# Tuning a nanobody against an FAD-binding oxidoreductase

The target is an FAD-binding oxidoreductase from Pseudomonadota.

Target sequence: RLYPQPEAVSAAVCNFPTLDAAVQSVIGIIQMGVPVARVEFMDAASVRSVNLHSKLTLRETPLLVFEFHGSPAGVQEQAETVQAITAEHGGMDFEWA

Starting nanobody, numbered sequentially: QVQLVESGGGLVQAGGSLRLSCAASGRTSGISVMGWFRQAPGKEREFVAVVNRSGDSTDYAHSVKGRFTISRDNAKNTVYLQMNSLKPEDTAVYYCAVKRLADLFGDWAYWGQGTQVTVSS

A model of the two together, with the target as the first chain:
């Protein structure tokens, strides 16, 4: 198999009830070896600021942003695994695309 | 890229209704938030309404609350603005805008070319 596959790029967001829940999710993702391309953390104040400036209605709690790169099937696998790990730690409002 | 095309604008008497549509095409799978903005002659563009991906969370400018309703049809990648009880002050070019999930925390970057709404007294 020598033809390159087009790289898919997807993102996900997930809210958490506490900072610790978000941190434990990241630790779990690293321990599972999920090759996320980027993880960013936003605290509740930052989420509130984004809601105000961008006219969004996100839940104002700690929030993680994920970025996935890979084949279409690979990004789907990453997103599904990350969704499961975040759910184990109380993740809310998970969205990916 | 994402391309946005608005339709449904026109001339209407005060008190009347119009329904705007905006169809998205291109890389639509990543669209998260869709919204409507408007710009009257000589004024800055202002926020009108926004709806999240699932359609269950919306927000409106105070000047249109109770009169306008935003909705979306994800199967058609289309957002709608139902405008009731129109006033001459609603006269403007109406723009559709979207945010992709990857760009959720940045500025609104994807805009349509606009559709004119004119409300006569």
């Amino acid at each position: 198999r020598l033809y390159p596959q087009p790289e898919a790029v997807s993102a996900a967001v997930c809210n958490f009830p506490t900072l610790d829940a978000a941190v434990q999710s990241v630790i779990g993702i690293i321990q599972m070896g999920v090759p996320v391309a980027r993880v960013e953390f936003m605290d509740a104040a930052s989420v509130r600021s984004v809601n105000l400036h961008s006219k969004l209605t996100l839940r104002e709690t700690p929030l993680l942003v994920f970025e996935f790169h890979g084949s279409p099937a690979g990004v789907q696998e990453q997103a599904e695994t990350v969704q499961a790990i975040t759910a184990e730690h109380g993740g809310m409002d998970f969205e990916w695309a | 890229q994402v391309q946005l095309v608005e339709s449904g604008g026109g001339l209407v008497q005060a008190g009347g209704s119009l329904r705007l549509s905006c169809a998205a095409s291109g890389r639509t799978s990543g669209i998260s938030v869709m919204g409507w903005f408007r710009q009257a002659p000589g004024k800055e563009r202002e926020f009108v309404a926004v709806v999240n991906r699932s359609g269950d969370s919306t927000d409106y400018a105070h000047s249109v609350k109770g009169r306008f309703t935003i909705s979306r049809d994800n199967a058609k990648n289309t957002v709608y603005l139902q405008m009731n009880s129109l006033k001459p002050e609603d006269t403007a070019v109406y723009y559709c805008a979207v945010k992709r999930l990857a760009d959720l925390f940045g500025d609104w970057a994807y805009w349509g070319q606009g559709t004119q709404v004119t409300v006569s007294s």

All structures and binding effects here are computed rather than measured.

## A102R

Problem: The binder's A102, in CDR3, only grazes target A11. Is predicted binding stronger or weaker with A102R?

Solution: Much stronger, and this mutant becomes the template, the design that further substitutions build on. R102 lies against target V9 and A11 and hydrogen-bonds to the V9 backbone. The longer side chain probably reaches surface that alanine cannot.

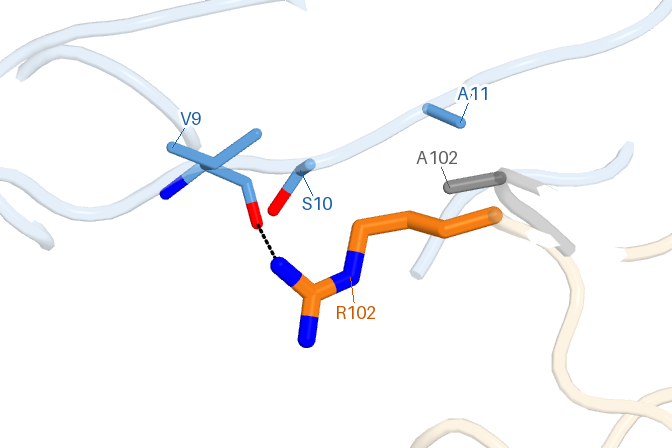
A102R beside target V9, S10 and A11, with the old side chain gray, the new one orange and target residues blue. Dashes in these pictures mark polar contacts in a single prediction; some don't hold up in repeat predictions, and the text doesn't count them.

## L101V

Problem: In CDR3, L101 nestles among target A11, V13, E95, W96 and A97. Is the L101V mutant a better binder than the template?

Solution: No, it is predicted to be poorer, so L101 stays. Valine keeps the other contacts but loses target A11 and V13. One carbon shorter, it seems unable to span this patch of strands.

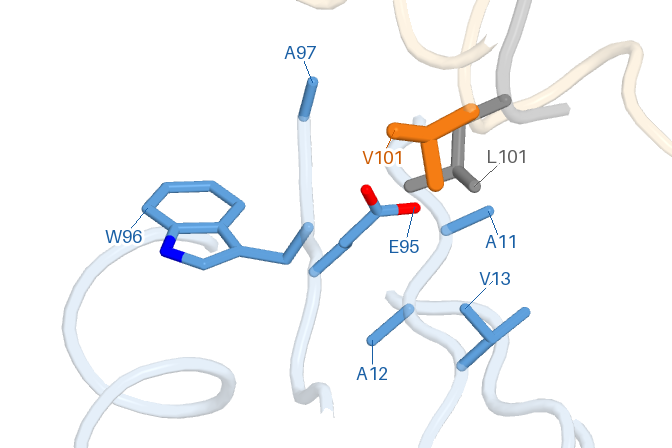
L101V among target A11, V13, E95, W96 and A97.

## S32Y

Problem: S32, in CDR1, hydrogen-bonds to target E95. Would S32Y improve the binder?

Solution: Probably not; it looks far worse and is dropped. Tyrosine trades the hydrogen bond for contact with target L58, while binder R53, S57 and K99 each lose a contact. The bulky ring may shift how the binder sits.

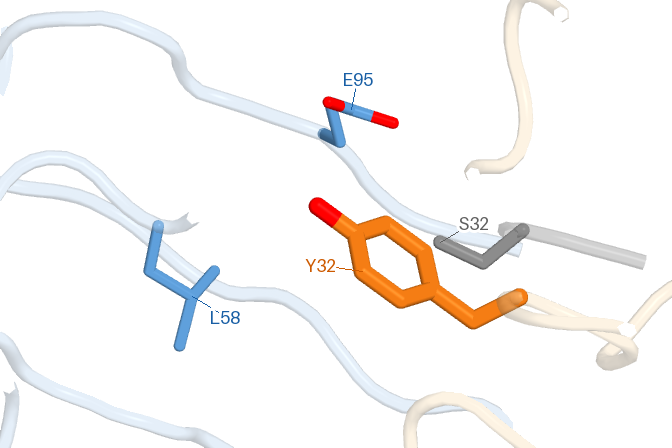
S32Y near target L58 and E95.

## D59N

Problem: D59, in CDR2, brushes target T57. Is it fair to say that D59N outperforms the template?

Solution: No, predicted performance is on par, and D59 stays. N59 rests on target T57 and hydrogen-bonds to the target's K55 backbone. Binder D107 and W108 also gain contacts, but binder S57 loses its bond to the target's T57 backbone, so the changes may cancel.

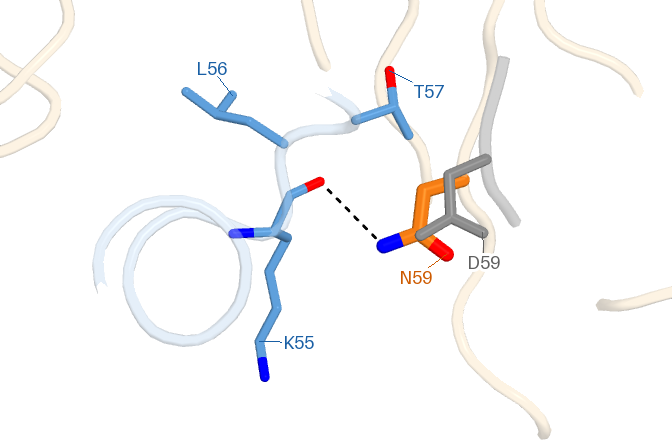
D59N beside target K55, L56 and T57.

## R53Y

Problem: R53, in CDR2, lies against target E95 and forms a salt bridge with it. Does R53Y compromise binding?

Solution: Yes, severely in the prediction, so R53 stays. Tyrosine still touches target E95 but has no positive charge to pair with it, a likely cost in this template.

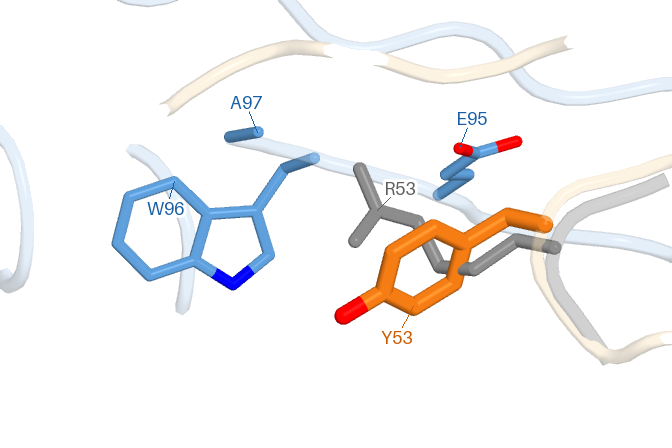
R53Y beside target E95, W96 and A97.

## S32H+N52S

Problem: Binder S32 hydrogen-bonds to target E95, while N52, in CDR2, skims target T57. Is binding expected to be stronger or weaker with S32H+N52S?

Solution: Much weaker, and neither is kept. H32 loses the bond to target E95, while S52 remains peripheral. Binder R53, S57 and W108 lose contacts too. Histidine is a plausible culprit, though the pair does not separate the two effects.

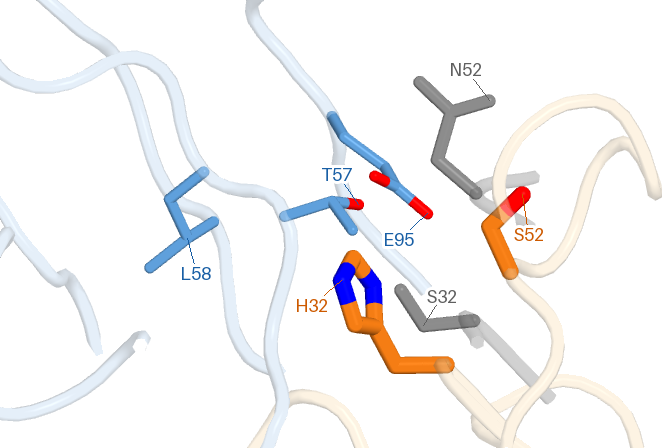
S32H+N52S near target T57, L58 and E95.

## S29N+W108F

Problem: S29, in CDR1, has only slight contact with target A97, and W108, in CDR3, hydrogen-bonds to the target's S54 backbone. Does S29N+W108F make a better binder?

Solution: Yes, it is predicted to bind better and becomes the template. N29 stays marginal, while F108 settles against target K55. Binder K99 and F105 now hydrogen-bond to target S54. F105 also swaps target L58 for L56, which binder V33 stops touching. CDR3 may fit this target loop better, but neither substitution can take sole credit.

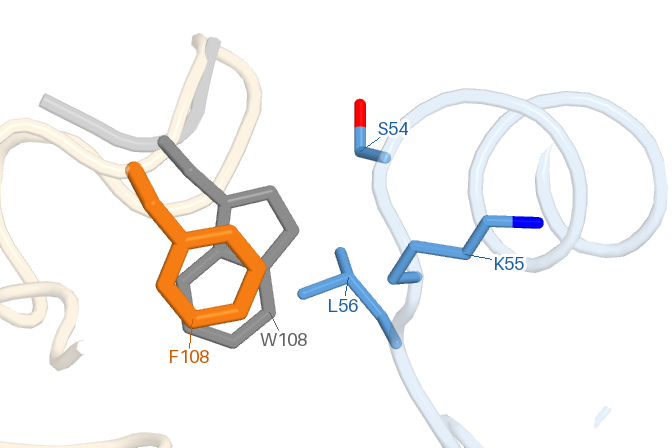
W108F beside target S54, K55 and L56.

## S57L

Problem: S57, in CDR2, hydrogen-bonds to both the backbone and side chain of target T57. Would S57L help?

Solution: Probably not; it looks far worse, and the template stands. Leucine leans on target T57 and R59 but can hydrogen-bond only through its own backbone. Binder D56 also ends up near the like-charged target D93. Both lost side-chain bonding and repulsion could contribute.

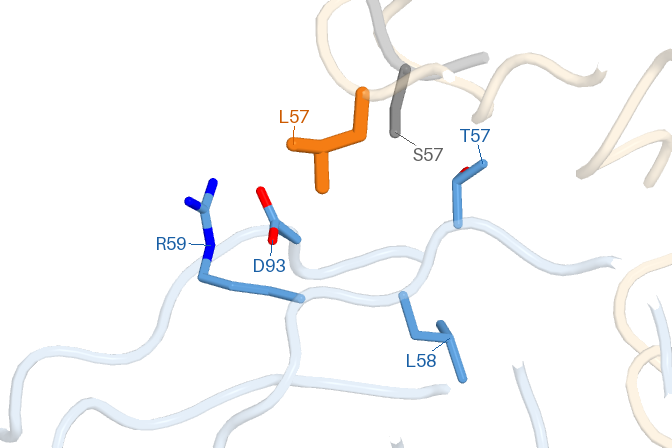
S57L with target T57, L58, R59 and D93.

## R102L

Problem: In the current template, binder R102 rests against target V9. Can we say that R102L outperforms it?

Solution: No, they are predicted to be on par, so R102 stays. Leucine covers target V9, S10 and A11, which suggests that reach matters more than charge here.

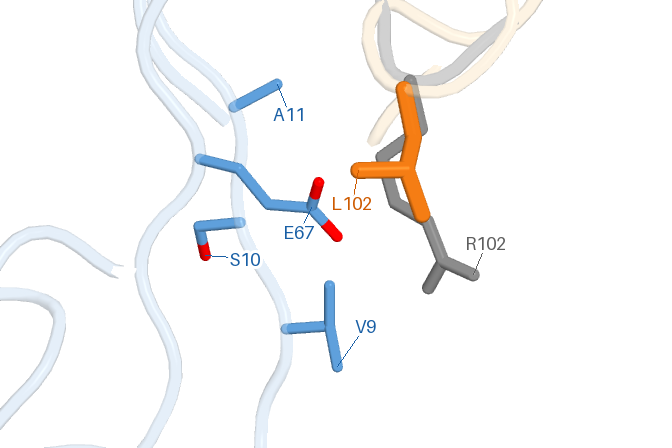
R102L with target V9, S10, A11 and E67.

## R53Y on the current template

Problem: Binder R53 still lies against target E95 and pairs with its charge. With S29N+W108F in place, does R53Y compromise binding?

Solution: No, predicted binding is about unchanged, though the substitution is not adopted. Tyrosine again keeps the contact and loses the salt bridge. These local contacts do not explain the milder outcome; perhaps the rearranged CDR3 makes the bridge less important.

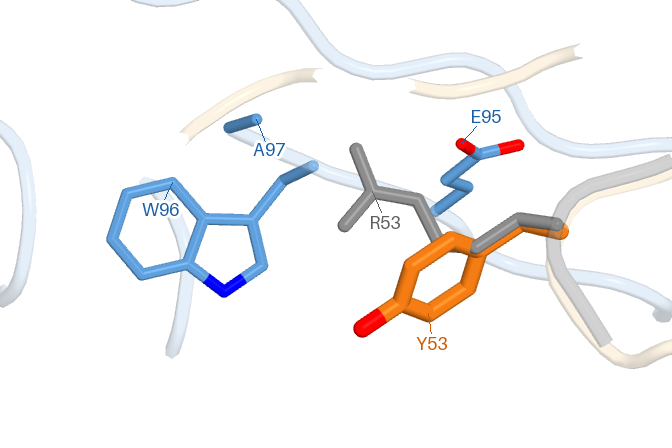
R53Y near target E95, W96 and A97.

## N29R+S57N

Problem: Binder N29 grazes target A97, and binder S57 makes two hydrogen bonds to target T57. Is modelled binding stronger or weaker with N29R+S57N?

Solution: Weaker, so both are dropped. R29 finds no steady partner. N57 touches target T57 but bonds to it only through its own backbone. Losing serine's bonds may be the cost, although neither substitution is tested alone.

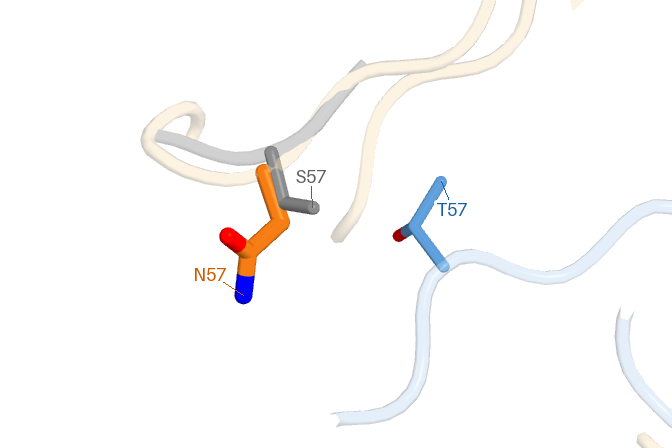
S57N beside target T57.

## S32Y+T58L

Problem: Binder S32 hydrogen-bonds to target E95, while T58, in CDR2, hardly reaches target T57. Is S32Y+T58L a better binder than the template?

Solution: No, it is predicted to be far poorer and is discarded. Y32 presses on target L58 and E95 without the hydrogen bond, binder L58 stays marginal, and binder L101 loses target A97. The result echoes S32Y alone, suggesting that the ring is again a poor fit.

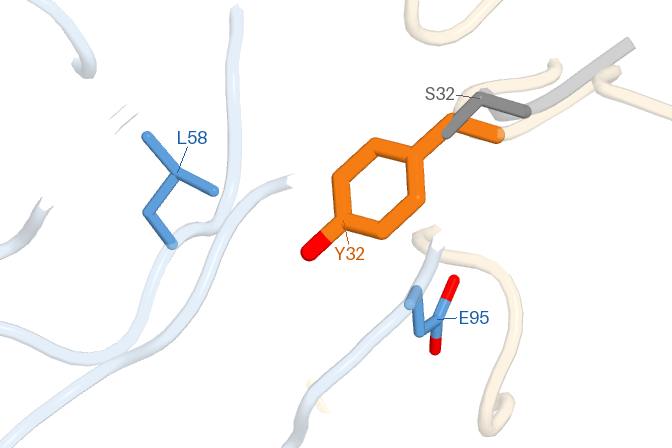
S32Y beside target L58 and E95.

## R53W

Problem: Binder R53 meets target E95 through both packing and a salt bridge. Would R53W make the binder better?

Solution: Probably not; it looks far worse, so R53 stays. Tryptophan retains only the packing. Since this template tolerates tyrosine, lost charge cannot be the whole explanation, and the larger ring may be harder to accommodate.

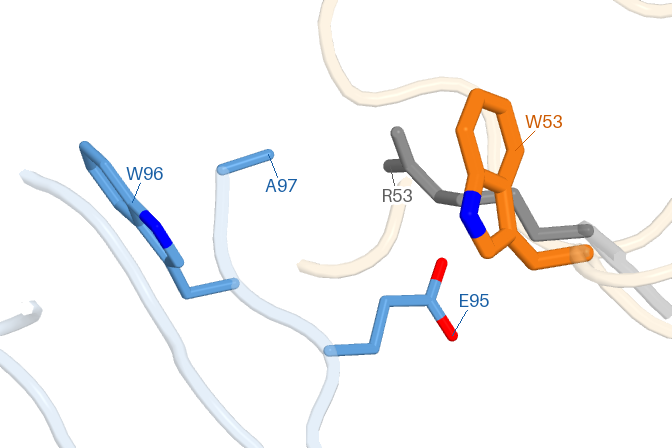
R53W beside target E95, W96 and A97.

## S57L+R102W

Problem: Binder S57 hydrogen-bonds to target T57, and binder R102 touches target V9. Does S57L+R102W outperform the template?

Solution: No, it is predicted to fall far short and is not kept. W102 covers target V9, S10 and A11 and bonds to the target's A97 backbone, while binder D56 gains a salt bridge to target R59. L57 touches target T57 and R59 without hydrogen bonds. S57L alone also fares far worse, so the added contacts apparently cannot rescue it.

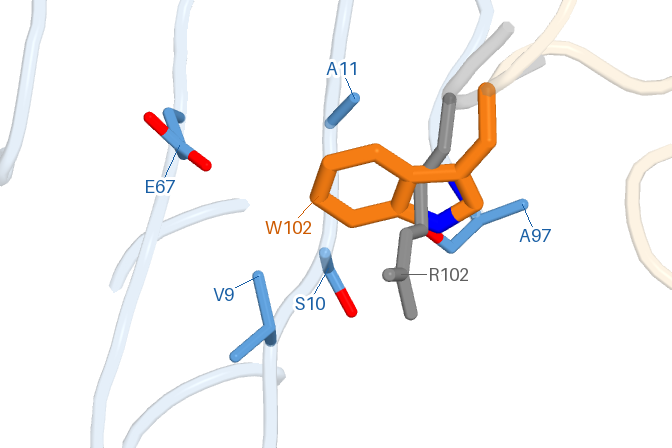
R102W with target V9, S10, A11, E67 and A97.

## S32R

Problem: Binder S32 offers a hydrogen bond to the acidic target E95. Does S32R compromise binding?

Solution: Yes, predicted binding drops sharply, and S32 stays. R32 forms a salt bridge with target E95, but binder F47 loses target K55, and binder S57 and F105 each lose a hydrogen bond. Making room for arginine probably displaces the binder.

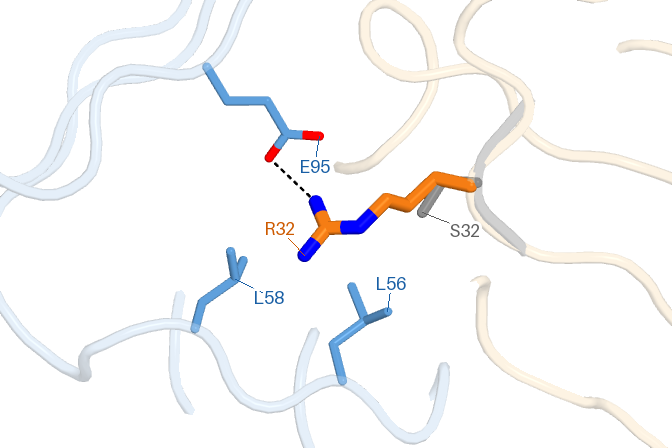
S32R near target L56, L58 and E95, with the old binder laid onto the new pose.

## S57R

Problem: Binder S57 holds target T57 by both backbone and side chain. Is predicted binding stronger or weaker with S57R?

Solution: Stronger, and it becomes the template. R57 bonds to target T57 through its own backbone and, unlike leucine or asparagine, also keeps a side-chain bond to the T57 backbone. It lies along target R59 as well. Together these contacts seem to outweigh the closeness of two positive charges.

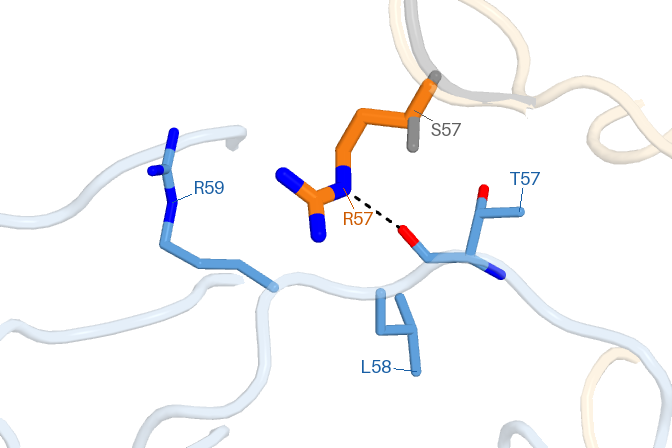
S57R beside target T57, L58 and R59.

## S29N+S57R+A102R+W108F

The best design overall carries these four substitutions. It has a confidently modelled interface and is predicted to bind far better than the starting nanobody.

Final sequence: QVQLVESGGGLVQAGGSLRLSCAASGRTNGISVMGWFRQAPGKEREFVAVVNRSGDRTDYAHSVKGRFTISRDNAKNTVYLQMNSLKPEDTAVYYCAVKRLRDLFGDFAYWGQGTQVTVSS

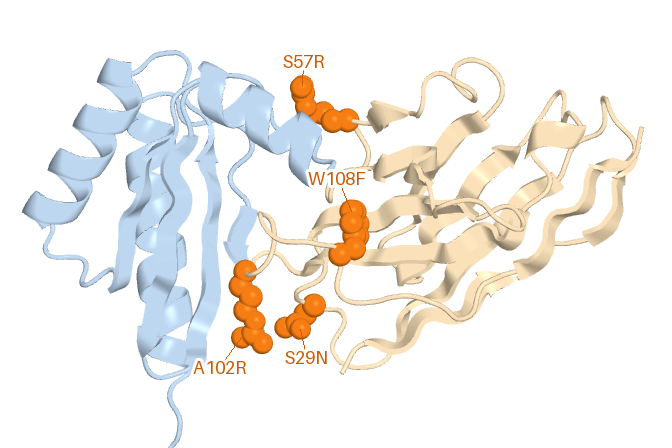
The final complex, with the target pale blue, the binder pale orange and the side chains that differ from the start as orange spheres.

## What this target wants

The predictions favor a hydrophobic CDR3 core. Binder L101 spans target A11, V13 and E95 through A97, where valine falls short. Binder F105 sits among target M42, V50, L56, L63 and V65, and binder L104 adds contact with target L56. At binder position 102, reaching target V9 appears to be what counts, and arginine and leucine do about equally well.

Around that core, the models favor polar contacts: binder S32 and R53 with target E95, and binder K99 and F105 with target S54, the latter two arriving with S29N+W108F. Binder position 57 does best with a side chain that hydrogen-bonds to the target's T57 backbone, with arginine ahead of serine.

The predictions argue against bulky residues at binder position 32, even one with a complementary charge, and against leucine at 57 or tryptophan at 53. Tyrosine at 53 is tolerated in only one of the two templates tested. A new contact is best judged alongside whatever the rest of the interface gives up for it.